Residue replacements in a nanobody against a PPOX class F420-dependent enzyme

The target was a PPOX class F420-dependent enzyme from a Gammaproteobacteria bacterium.

Target sequence: MLLPNEKYLSLRTFRKSGAGVDTPVWFASDYNKKLYIFSAGNAGKIKRLRNSSKSEVTRCDFKGGSLGKWLNCQAFLVEDPAEAERAHSLLISKYGWSMLLTDILSKITGRFPRRIYIRVEL

Starting nanobody, numbered sequentially: EVQLVESGGGTVQPGGSLRLSCEVSGTLSDYYVIGWDRQAPGKQRELVATIASTGKTIYADSVKGRFAISRDKDKNTVYLEMNNLKPEDTAVYYCDVLELRAKYDFFILSWGQGTQVTVSS

All structures and binding changes were predicted by computer, not measured.

1. Replacing L with Q at position 98, in the nanobody's CDR3, left predicted binding unchanged. Leucine had rested against target W26, L101, T102 and L105. Glutamine lost W26 but hydrogen-bonded to the backbone of target S98 and T102, apparently an even trade. The starting design remained the incumbent, the best so far.

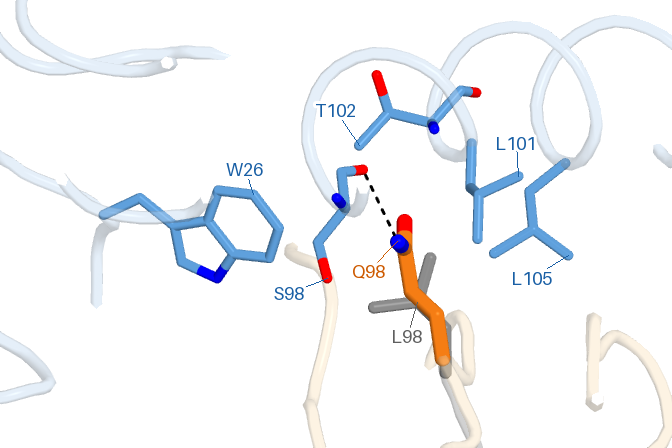
L to Q at position 98 near target W26, S98, L101, T102 and L105, with the old side chain gray, the new orange and the target blue. Dashes in these pictures mark polar contacts in a single prediction; only those that persist from model to model count as bonds in the text.

2. K to W at position 56 (CDR2), with D to L at 105 (CDR3), was predicted to be tolerated but was not kept. Neither residue at 56 made steady contact. Leucine at 105 gave up a salt bridge to target R111 and touched target A40 and N42, which may have compensated.

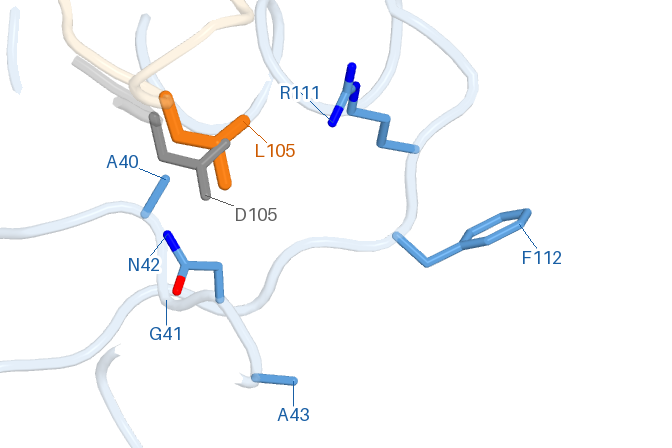
D to L at position 105, with target A40, G41, N42, R111 and F112.

3. R to I at position 101, F to T at 107 and I to E at 108, all in CDR3, reduced predicted binding. The smaller threonine kept a backbone hydrogen bond to target W26 but lost phenylalanine's packing against target W26, F38 and T102. That seemed a likely cost, although the other replacements, both touching target F62, could have contributed.

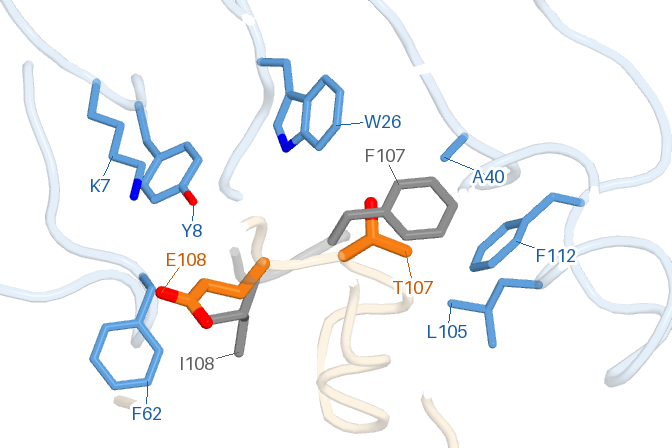
F to T at position 107 and I to E at 108, near target Y8, W26, F62 and L105.

4. With F to Y at position 107 alone, predicted binding was unchanged. Tyrosine preserved most of the ring's contacts, reached target S39 and A40, and hydrogen-bonded to the backbone of target T102. The pocket apparently had room for a hydroxyl, but the incumbent stayed.

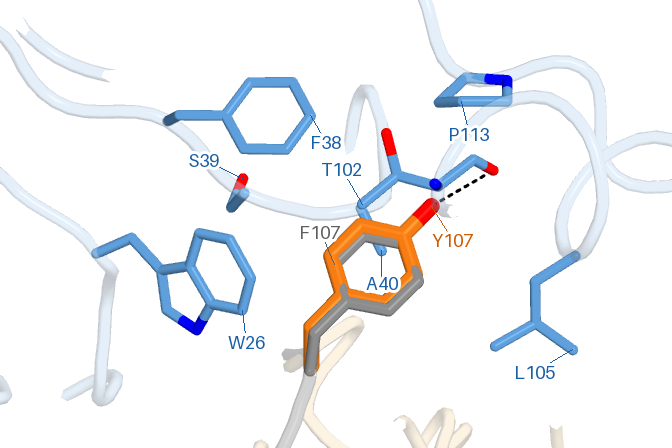
F to Y at position 107, among target W26, F38, S39, A40, T102 and L105.

5. Y to L at position 32 (CDR1), with F to W at 107, was predicted to be severely damaging. No reliable bound arrangement emerged. Tryptophan may have crowded the pocket, or tyrosine 32, which only grazed target L105, may have supported the nanobody's loops.

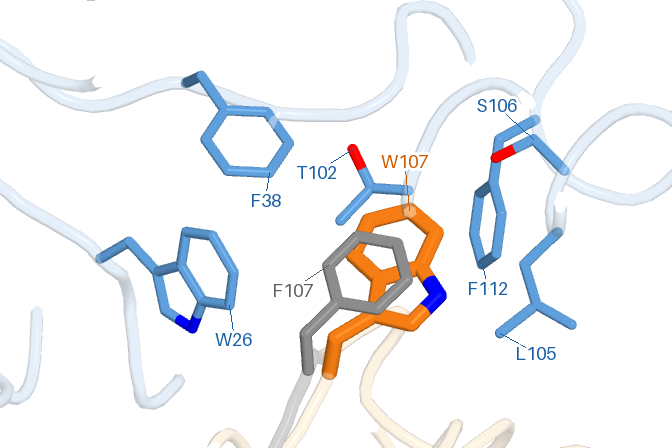
F to W at position 107, with target W26, F38, T102, L105 and F112.

6. Combining T to Q at position 50 (CDR2), L to F at 98 and F to M at 107 greatly reduced predicted binding. The complex could not be modelled with confidence. Larger side chains at 50 and 98 might have crowded the target helix around L101, while methionine removed the ring beside target W26. Their effects could not be separated.

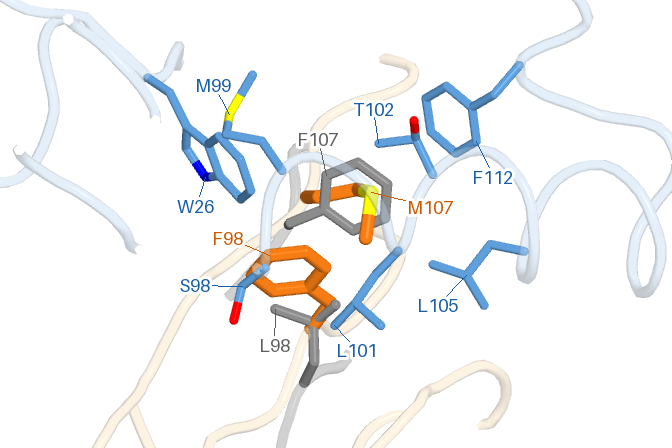
F to M at position 107 and L to F at 98, near target W26, L101, T102 and L105.

7. R to D at position 101 was predicted to be tolerated, and the incumbent stood. Arginine had only brushed target F62 and K63, and aspartate made no lasting contact, suggesting that charge mattered little here.

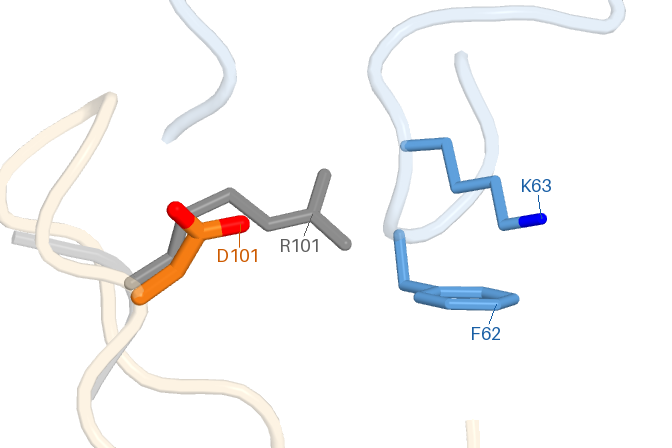
R to D at position 101, with target F62 and K63.

8. After Y to R at position 32, D to Y at 105 and L to I at 109 (CDR3), predicted binding was reduced. Position 32 stayed marginal, and isoleucine kept the backbone bonds to target K7 and Y8 while exchanging target S98 for Y95. The salt bridge to target R111 disappeared, but trial 2 had tolerated that, so the cause was unclear.

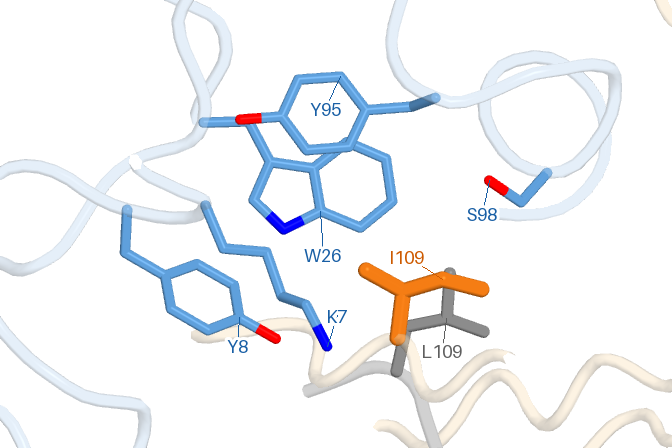
L to I at position 109, among target K7, Y8, W26, Y95 and S98.

9. L to V at position 98, F to L at 106 and L to D at 109 improved predicted binding. The smaller side chains at 98 and 106 both withdrew from target W26, valine staying against the helix and leucine against target Y8, P24 and V25. Aspartate formed a salt bridge with target K7, which nanobody E1 released, and a hydrogen bond with target S98. These polar partners plausibly suited it, though no replacement was isolated. All three entered the new incumbent.

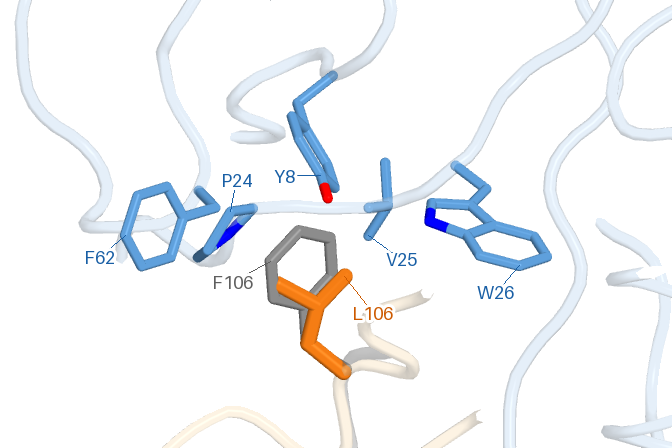
F to L at position 106, beside target Y8, P24, V25, W26 and F62.

10. Y to F at position 104 (CDR3), with F to Y at 107, was predicted to be advantageous, and both were kept. Either ring at 104 lay against target P24. Tyrosine 107 again reached target S39 and A40, now hydrogen-bonding to target S106. Since it had been neutral in trial 4, the gain may have depended on position 104 or the previous trial's replacements.

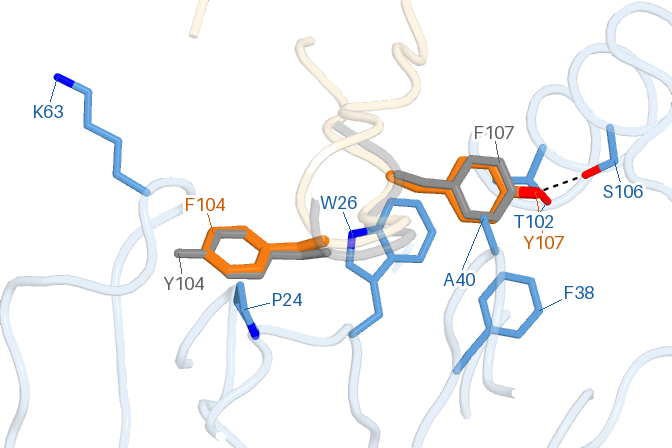
F to Y at position 107 and Y to F at 104, near target P24, W26, F38, A40 and S106.

11. Y to L at position 32, D to S at 105 and I to T at 108 sharply reduced predicted binding, leaving no trustworthy complex. Aspartate had paired with target R111, and isoleucine had leaned on target F62. Leucine 32 was shared with trial 5, making it a suspect, though it was never tested alone.

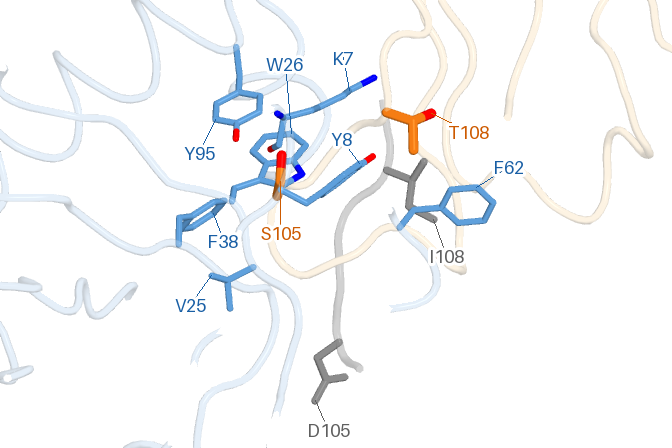
D to S at position 105 and I to T at 108, laid onto the earlier design's pose, near target K7, Y8, W26, F38 and F62.

12. On its own, Y to R at position 107 was predicted to be severely damaging. No dependable binding arrangement was found. Tyrosine had nestled among target W26, F38, T102 and L105, a largely nonpolar pocket probably ill suited to a flexible, charged side chain.

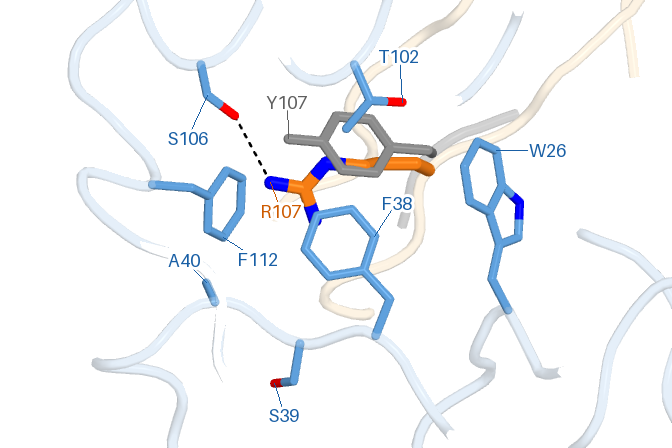
Y to R at position 107, with target W26, F38, T102, S106 and F112.

13. Predicted binding was reduced by Y to W at position 107 with D to I at 109. Tryptophan occupied the pocket, so its size alone probably did not explain trial 5, but it lacked the hydrogen bond to target S106. Isoleucine lost the salt bridge to target K7 and the hydrogen bond to target S98. Added nonpolar contact apparently could not repay these losses.

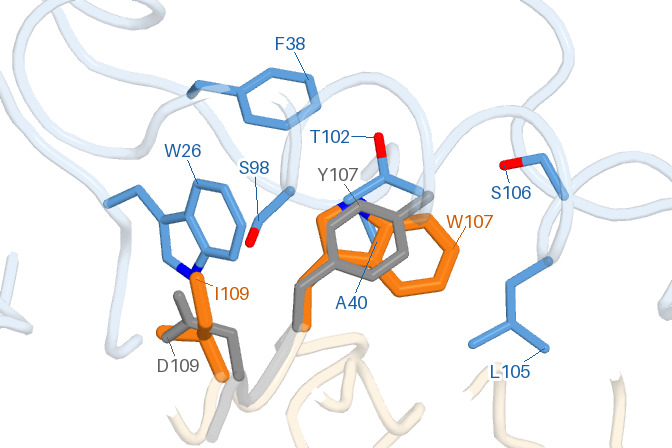
Y to W at position 107 and D to I at 109, near target W26, F38, S98 and S106.

14. A to E at position 102, in CDR3, improved predicted binding and joined the incumbent. Alanine had made no steady contact, whereas the longer, acidic glutamate formed a salt bridge with target R111. This probably drove the gain, even as nanobody E1 lost its bonds to target K7 and Y8.

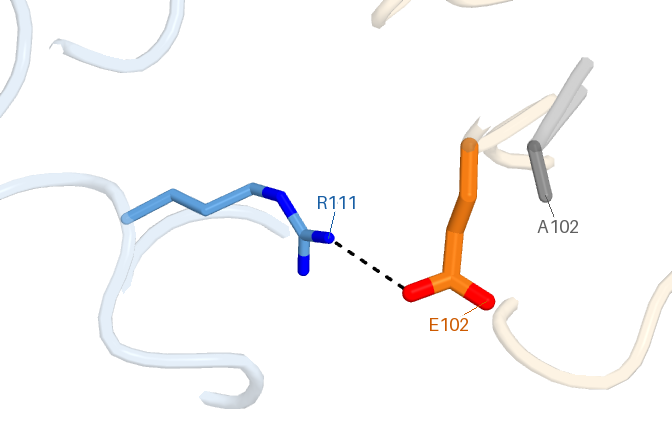
A to E at position 102, with target R111.

15. F to D at position 104 was predicted to be advantageous and was carried forward. Phenylalanine had touched target T23 and P24 and made a backbone hydrogen bond to target K45; aspartate only skimmed P24 and K45. Elsewhere, nanobody R45 and R101 gained hydrogen bonds with target W97 and F62, respectively. The local contacts did not explain the gain, though a loop adjustment might.

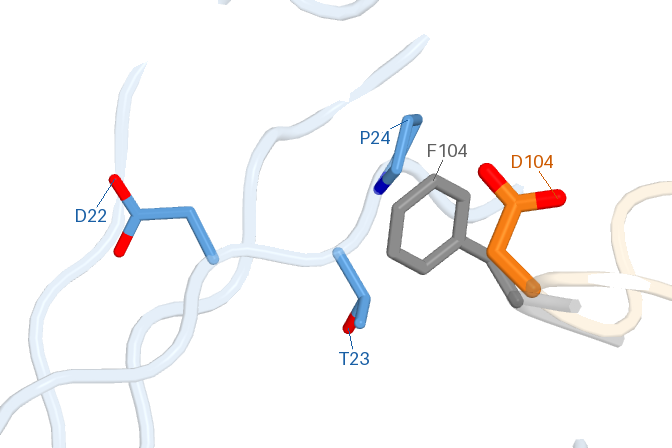
F to D at position 104, beside target D22, T23 and P24.

16. V to Y at position 33, in CDR1, reduced predicted binding. Tyrosine kept valine's contacts with target I104 and L105 and added L101, but nanobody R45 lost target W97 and nanobody I58 lost target I104. The larger ring may have levered the helix away.

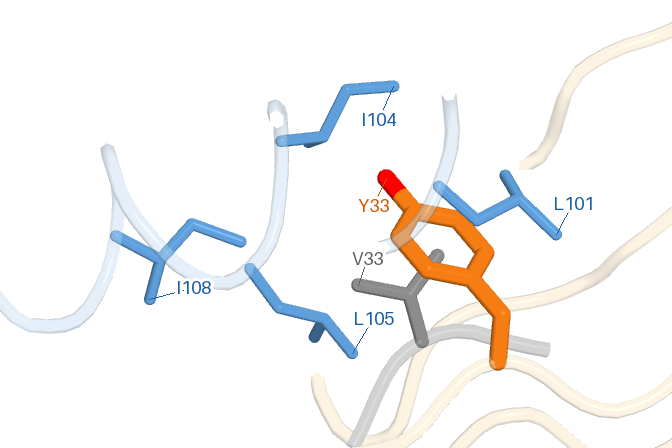
V to Y at position 33, against target L101, I104, L105 and I108.

The best design came from trial 15, and its predicted binding was greatly improved over the start. It carried V98, E102, D104, L106, Y107 and D109.

Final sequence: EVQLVESGGGTVQPGGSLRLSCEVSGTLSDYYVIGWDRQAPGKQRELVATIASTGKTIYADSVKGRFAISRDKDKNTVYLEMNNLKPEDTAVYYCDVVELREKDDLYIDSWGQGTQVTVSS

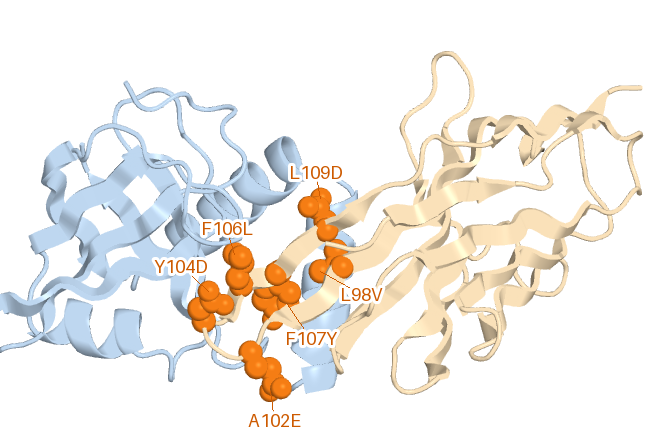
The final complex, with the target pale blue, the nanobody pale orange and side chains differing from the start as orange spheres.

The predictions favored an interface carried mainly by CDR3. Nanobody position 107 suited phenylalanine or tyrosine in the pocket beside target W26 and F38. Compact nonpolar side chains fitted at nanobody positions 33 and 98, against the target helix, and at 106, against target Y8, P24 and V25. Framework residues, including nanobody R45 and W111, covered target W97.

Around this core, the predictions favored acidic nanobody residues: E102 alongside D105 facing target R111, D109 facing target K7 and S98, and D104 for less evident reasons. They argued against arginine at nanobody position 107 and a bulky ring at 33. Less certainly, because these were tested only in combinations, they disfavored replacing nanobody Y32 or putting threonine, methionine or tryptophan at 107.